Designing a nanobody against a Halomonadaceae NAD-binding domain protein

The surface this nanobody covers is a patchwork of loops and helix, where exposed backbone lies beside aromatic, acidic and basic side chains. It belongs to a 3-hydroxyisobutyrate dehydrogenase-like NAD-binding domain-containing protein from Halomonadaceae. All structures and changes in binding described here are computed, and none has been confirmed by measurement.

Target sequence: MTRMTALLDAICTQHLHVGDAGCGHAAALASDYLHAAHLITTAEAVAMAYRAGVTPQACIDAINLGAGRSAVSEVNFPRWVLPGRYDSGISTGQLRRDLRLARSFVTTLNLPEGLMKAVFERCQPPELCPADEDDLHHLCDRWLSRVPAQLRPPRLTETRAPGS

Starting nanobody: QVQLVESGGSLVQPGGSLRLSCAASGRTSSLYAMGWFRQAPGKEREFVAAIRWSGSYKNYADSAKGRFTLSRDNTKNTVYLQMNSLKPDDTAVYYCAAQEKKGAWWNEDNYDYWGQGTQVTVSS

Structure prediction before any mutation:
């Protein structure tokens, strides 16, 4: 561990400006920030539209036809968020860690945090909190729990099971 | 298998308060979340609030936020819904539900166990 850690530190320090590894690391943190930002902002936009009478499905379809489209609106919402099946394998804790790393990097670079601070706060307890071990799409529950059932995507009706 | 029993529903005046209880029995160690749905006459059942079974995280529907409070007594395997500032629109049968699936809390299809329901009527 100590020898490997020292080697990785040396590589990162020496290659941040001369190799693809440095560019790739910074690009990964930028991508992580955008992933979190898109998750939060797309959930907010869907909630805003439902208050105006637009179903979440129709809202996502419209977003995907225009400039607001992202991997979150094209993949995460149709696959996990709208059906409410949160089995992506990615935890909320992983997202929070990635955001902390991105914030630290921005501070190291002497850049203002701007919107990143707000995105980070929206992913933290207690306001937006699922537990760290919960699927990251639970972060959307705050907004989607405010959408009445009749405005959500159609799903298999409950079978008429006795007694339950 | 888990059984859920609700209690506490009654007739109250607008602005009044009620406390609903839901006692869980059976294999409760497998539960992920437990919460409340309600169904007014002629309407579809809708999410009210839910709480993580093994934690403190809670989530509330818009209609409940600021007025309703969930709590849990782990020694009694019971979840409580404290309802304040009740309005006629809160009139419904309230159902306790519990899930093992770890899915979205607002989505009733994720809930494996349901109680029989308790009637809340808000009328003057």
């Amino acid at each position: 561990m100590t020898r490997m850690t020292a080697l990785l530190d040396a590589i990162c320090t020496q290659h941040l400006h001369v190799g693809d590894a440095g560019c790739g690391h910074a690009a990964a943190l930028a991508s992580d920030y955008l992933h979190a930002a898109h998750l939060i902002t797309t959930a907010e936009a869907v909630a805003m539209a439902y208050r105006a009478g637009v179903t979440p499905q129709a809202c996502i379809d419209a977003i995907n036809l225009g400039a607001g489209r992202s991997a979150v609106s094209e993949v995460n919402f149709p696959r996990w968020v709208l059906p409410g099946r949160y089995d992506s394998g990615i935890s909320t804790g992983q997202l929070r860690r990635d955001l902390r790393l991105a914030r630290s990097f921005v501070t190291t670079l002497n850049l203002p945090e701007g919107l990143m601070k707000a995105v980070f706060e929206r992913c933290q307890p207690p306001e937006l909190c699922p537990a760290d071990e919960d699927d990251l799409h639970h972060l959307c529950d705050r907004w989607l729990s405010r959408v009445p059932a009749q405005l959500r995507p159609p799903r298999l009706t409950e079978t008429r099971a006795p007694g339950s | 298998q888990v059984q859920l029993v609700e209690s506490g529903g009654s007739l109250v005046q607008p602005g009044g308060s009620l406390r609903l209880s839901c006692a869980a029995s059976g294999r409760t160690s497998s539960l992920y979340a437990m919460g409340w749905f309600r169904q007014a006459p002629g309407k579809e059942r809708e999410f009210v609030a839910a709480i993580r079974w093994s934690g403190s995280y809670k989530n509330y529907a818009d209609s409940a936020k600021g007025r309703f409070t969930l709590s849990r007594d782990n020694t009694k395997n019971t979840v409580y819904l404290q309802m304040n500032s009740l309005k006629p629109d809160d009139t419904a049968v309230y159902y306790c539900a519990a899930q093992e699936k770890k899915g979205a809390w607002w989505n009733e299809d994720n809930y494996d166990y349901w109680g029989q329901g308790t009637q809340v009527t808000v009328s003057s």

Numbering runs sequentially along each chain and follows no antibody scheme. At the outset, the binder's CDR3 lies across the target's loop around G84 and the helix bearing H138, D141 and S145. CDR2 meets the target loop from C129 to D134, while Y32 in CDR1 reaches target D134 and H138. Every replacement is made in the binder, on the best design so far, called the current lead.

1. What happens when Y57P, G103R, W105H and N107Y are made together? Predicted affinity is far lower. Binder Y57 originally rests on target C129 and P130, W105 lies against target H138, and N107 hydrogen-bonds to target R155 and the P83 backbone. The mutant has no reliable placement on the target. Losing two large rings may contribute, but no single replacement can be blamed.

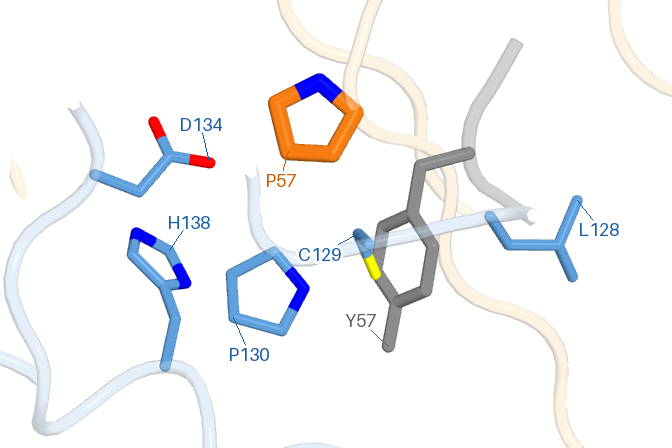
Y57P near target C129, P130 and H138, with the old side chain in gray, the new one in orange and target residues in blue. Dashes in these pictures mark polar contacts in a single prediction; the description keeps to bonds found in a majority of the models.

2. How does G103N fare alone? It is predicted to bind worse. The glycine only grazes target G84, Y86 and H138, and the mutant's binding mode is uncertain. Such faint contacts do not explain the loss, and the starting design stays.

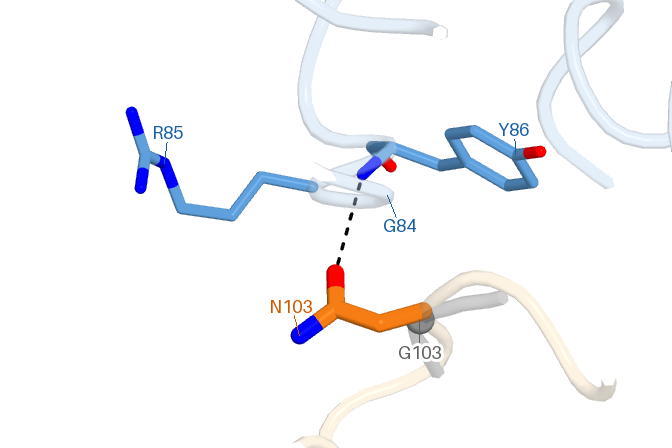
G103N beside target G84, R85 and Y86.

3. What about pairing A104V with D109L? The pair is expected to reduce affinity sharply. Binder A104 nestles against target G84 and Y86, with a hydrogen bond between its backbone and that of G84, while D109 forms a salt bridge with target R155. No dependable complex emerges. Valine may crowd the site, and leucine cannot pair with a charge, so either could be responsible.

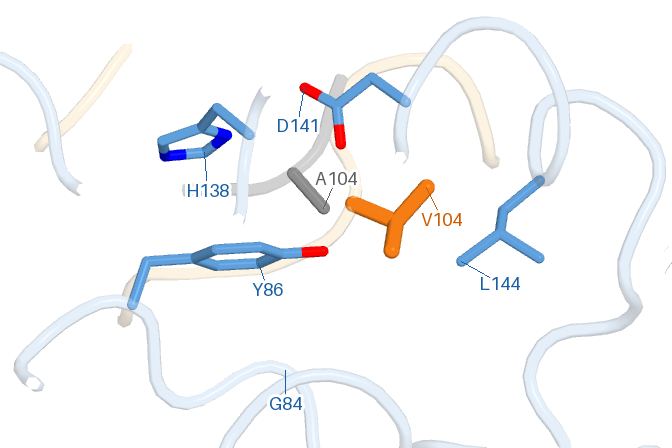
A104V among target G84, Y86, H138 and D141.

4. Do S56Y, A104P, N107R and N110L help or hurt? This mutant comes out ahead in the prediction, and all four replacements enter the current lead. Proline, which has no backbone NH, gives up the hydrogen bond to target G84 but still sits against G84 and Y86. R107 bonds to the target's L82 backbone in place of P83 and R155. L110 trades a hydrogen bond to G84 for nonpolar contact, and position 56 makes no lasting contact before or after. The binder also shifts, gaining a backbone hydrogen bond from K102 to target Y86 and losing the salt bridge from R52 to target E133. The credit belongs to the set.

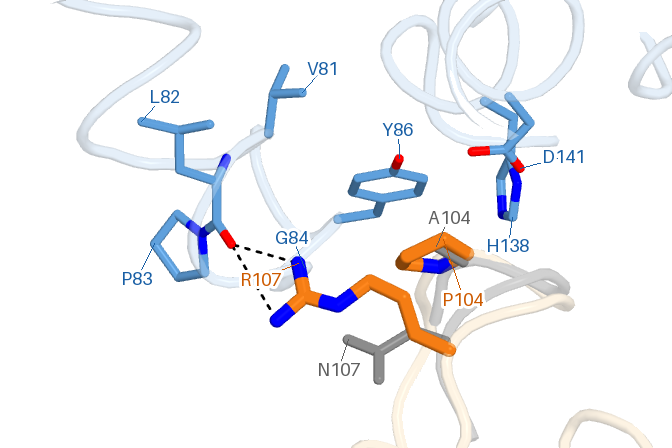
A104P and N107R near target L82, P83, G84 and Y86.

5. Where do K102G, P104S, W106R and R107D take the design? They are predicted to make it bind much worse, with no trustworthy docked arrangement. In the current lead, binder K102, P104 and R107 line the target loop from L82 to Y86, and W106 covers target D141, L144 and S145. Glycine and serine may loosen CDR3 just as it loses a large ring, though these effects cannot be separated.

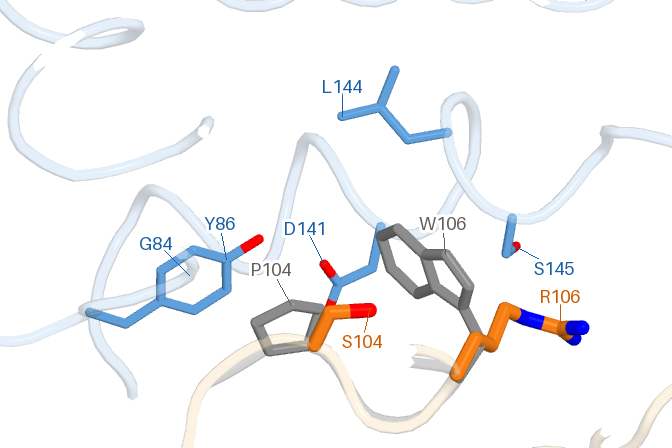
W106R and P104S, overlaid on the earlier design's pose, near target G84, Y86, D141, L144 and S145.

6. What does W106E do by itself? Predicted affinity is much lower. Tryptophan lays a broad face on the target helix at D141, L144 and S145, whereas the mutant finds no convincing position. Glutamate probably covers the leucine poorly and brings a negative charge too near D141.

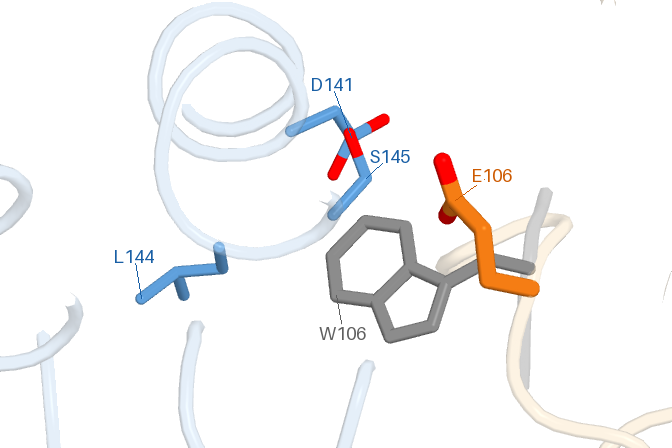
W106E, overlaid on the earlier design's pose, facing target D141, L144 and S145.

7. How do Y32N and E108Q compare with the current lead? They come out behind in the prediction. Binder Y32 both touches and hydrogen-bonds to target H138, but the shorter asparagine holds no contact. Neutral Q108 only brushes target R155, where E108 forms a salt bridge. The binder shifts as well, and W105 leaves target D141 for H138. Either lost interaction could account for the decline.

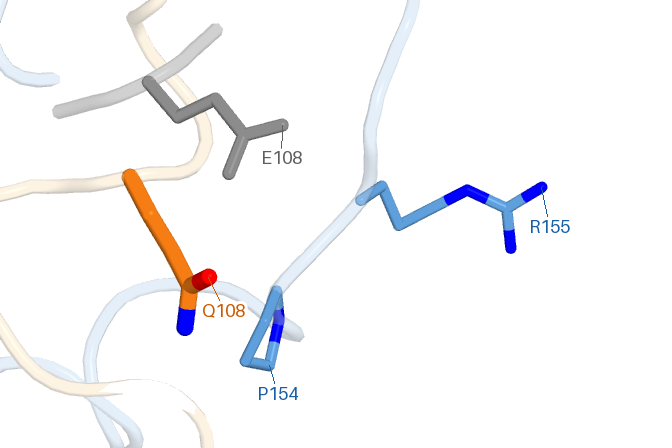
E108Q near target P154 and R155.

8. What is the effect of W105L? It is expected to enhance affinity, and the mutant becomes the current lead. The tryptophan lies on target D141 and S145 and hydrogen-bonds to D141, while leucine settles against H138. As the binder moves, its Y57 exchanges target A131 for L128, C129 and P130, although L110 slips off target G84. The smaller nonpolar side chain may allow a better overall seating, worth more than the lost hydrogen bond.

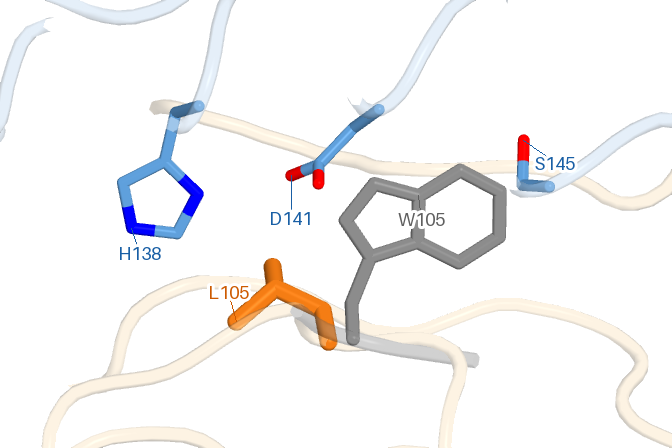
W105L beside target H138, D141 and S145.

9. What follows from combining G103N with P104A? The mutant is predicted to bind better, and both replacements are kept. Alanine restores the backbone hydrogen bond to target G84 and stays against G84 and Y86. N103, like the glycine, merely skims the target. Elsewhere, binder Y56 gains contact with target P126 and P130, and F47 with target S145. The restored bond is a plausible cause, but it is not isolated. G103N is unfavorable in mutant 2, so its effect may depend on its neighbors or be outweighed here.

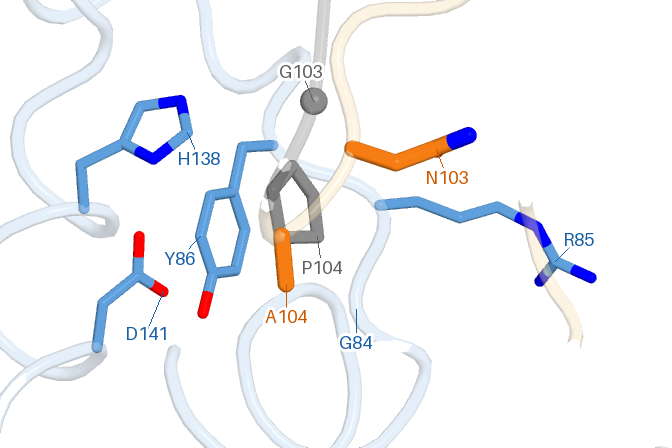
P104A and G103N near target G84, R85, Y86 and H138.

10. How does the design respond to L105P and L110Y? It falls far behind in the prediction. Position 105 moves from target H138 to D141, while Y110 touches target G84 as the leucine does in the current lead. The binder shifts, its W114 meets target P162, and its Y56 comes away from target P126, P130 and A131. Proline's rigidity or tyrosine's bulk may be reshaping CDR3 at the expense of CDR2's contacts.

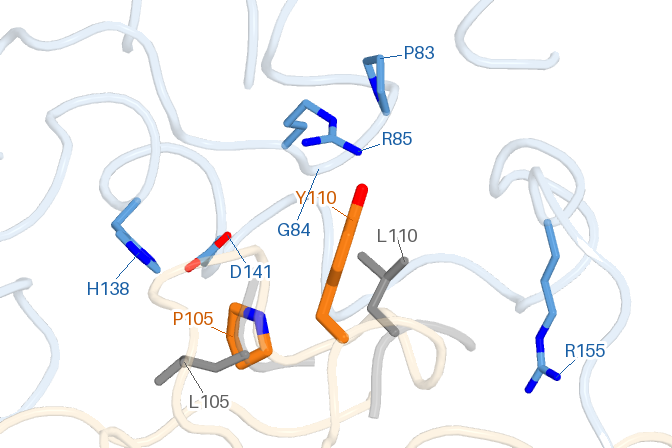
L110Y and L105P with target P83, G84, H138 and D141.

11. What does the lone replacement R107N bring? It is expected to reduce affinity greatly. Arginine hydrogen-bonds to the backbone of target L82 and P83 and lies against target R152 despite their like charges. Asparagine scarcely reaches P83 or R152, and binder Y56 again loses its contacts. Although asparagine bonds to P83 in the starting design, the present arrangement seems to need arginine's reach.

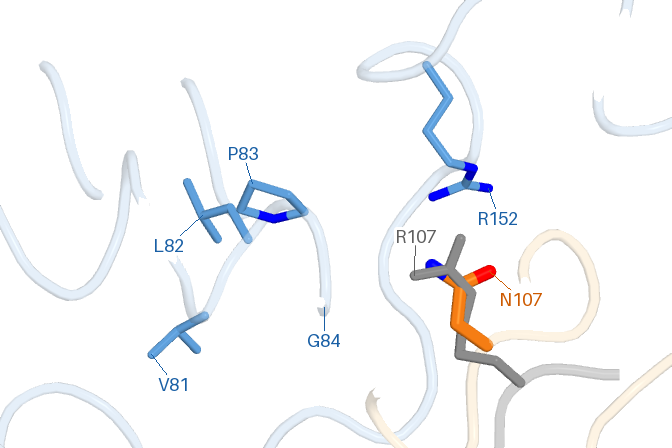
R107N near target L82, P83 and R152.

12. What comes of Y56S, L105W, R107N and E108P together? Predicted affinity is far lower, and the mutant's placement is unresolved. Serine removes a ring that lies on target P126, P130 and A131 and hydrogen-bonds to the P130 backbone. Binder E108 has no lasting contact to lose by now. The other two replacements undo choices favored in mutants 8 and 11, which may be explanation enough.

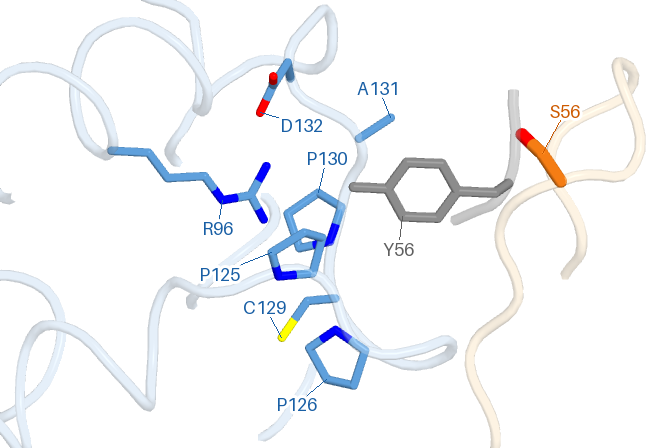
Y56S near target P126, P130 and A131.

13. How does a mutant with Y32F, K102Q, N103D and D109T do? It is predicted to bind far worse, and no credible complex is obtained. Phenylalanine lacks the hydroxyl that lets Y32 bond to target H138, and threonine alters the contact of D109 with target R152. K102 bonds to target Y86 through its backbone, which glutamine could also do, and N103 is hardly engaged. The contacts do not single out a cause.

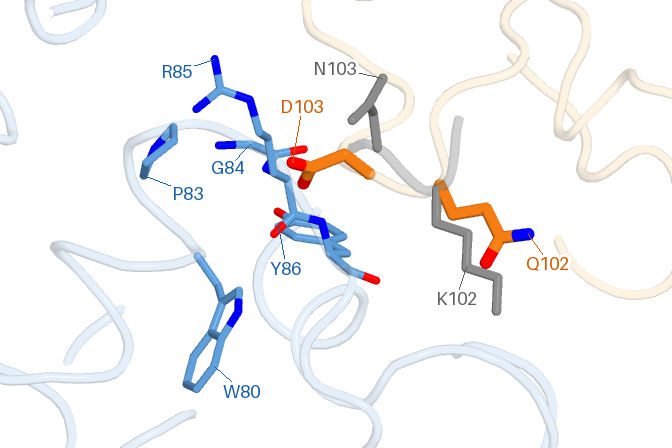
K102Q and N103D, overlaid on the earlier design's pose, near target G84, R85 and Y86.

14. What difference does A104I make? The mutant comes out far behind in the prediction, without a well-defined binding mode. Alanine fits against target G84 and Y86 while bonding to the G84 backbone. Isoleucine is probably too bulky for so close an approach. That reading also fits the loss with valine and the tolerance of compact proline.

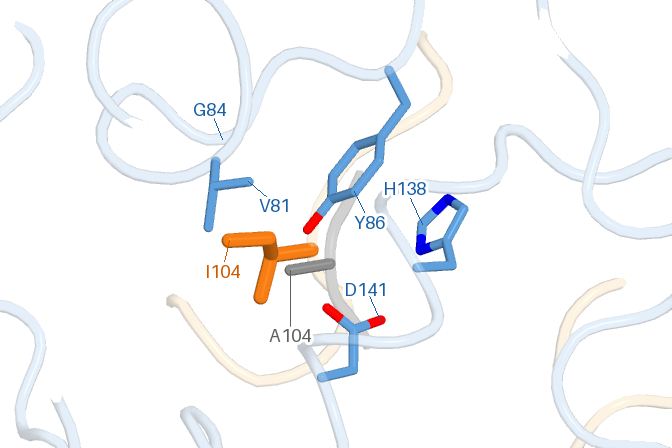
A104I among target G84, Y86, H138 and D141.

15. What is the result of Y57R, D109Q, L110F and Y111T? The set is expected to reduce affinity steeply, and it leaves the binder's position uncertain. In the current lead, Y57 spans target C129, P130, H138 and D141, hydrogen-bonding to D141 and the H138 backbone. Binder D109 and L110 touch target R152 and G84, respectively, and Y111 makes no lasting contact. Losing the well-connected Y57 is a reasonable suspect, but it is never tested alone.

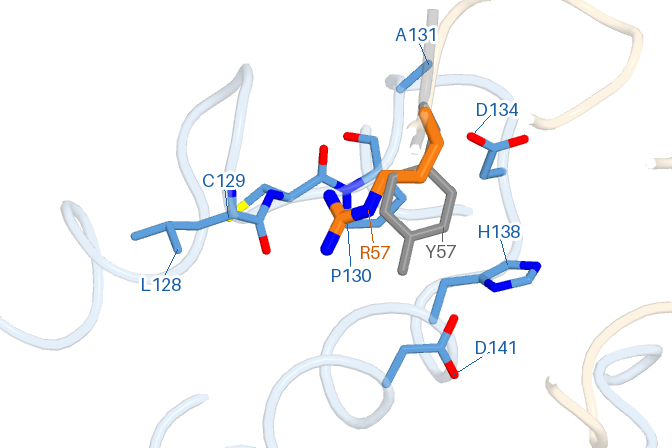
Y57R, overlaid on the earlier design's pose, near target C129, P130, H138 and D141.

The best design overall is mutant 9, which differs from the start by S56Y, G103N, W105L, N107R and N110L. Its interface is modelled with confidence, and it is predicted to bind far better than the starting nanobody.

Final nanobody: QVQLVESGGSLVQPGGSLRLSCAASGRTSSLYAMGWFRQAPGKEREFVAAIRWSGYYKNYADSAKGRFTLSRDNTKNTVYLQMNSLKPDDTAVYYCAAQEKKNALWREDLYDYWGQGTQVTVSS

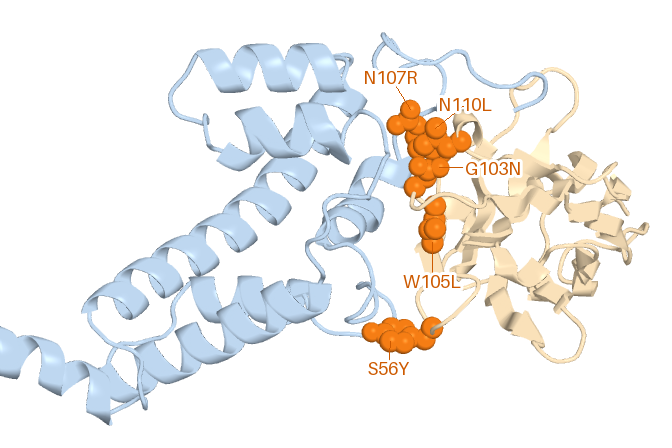
The whole final complex, with the target in pale blue, the binder in pale orange and the side chains that differ from the start as orange spheres.

What does this target want from a binder? The predictions favor a CDR3 that engages both the G84 loop and the neighboring helix. Single replacements give the clearest guidance: a small residue at binder position 104, leucine over tryptophan at 105 against target H138, tryptophan at 106 over target D141, L144 and S145, and a long hydrogen-bond donor, arginine, at 107 for the target's L82 and P83 backbone.

With less direct evidence, the predictions also favor tyrosines at binder positions 56 and 57 around target P130, tyrosine at 32 beside target H138, and leucine at 110 against target G84. They argue against branched bulk at 104, an acid at 106 and a shortened side chain at 107, and they suggest caution with any CDR3 change that draws CDR2 off the target's proline-rich loop.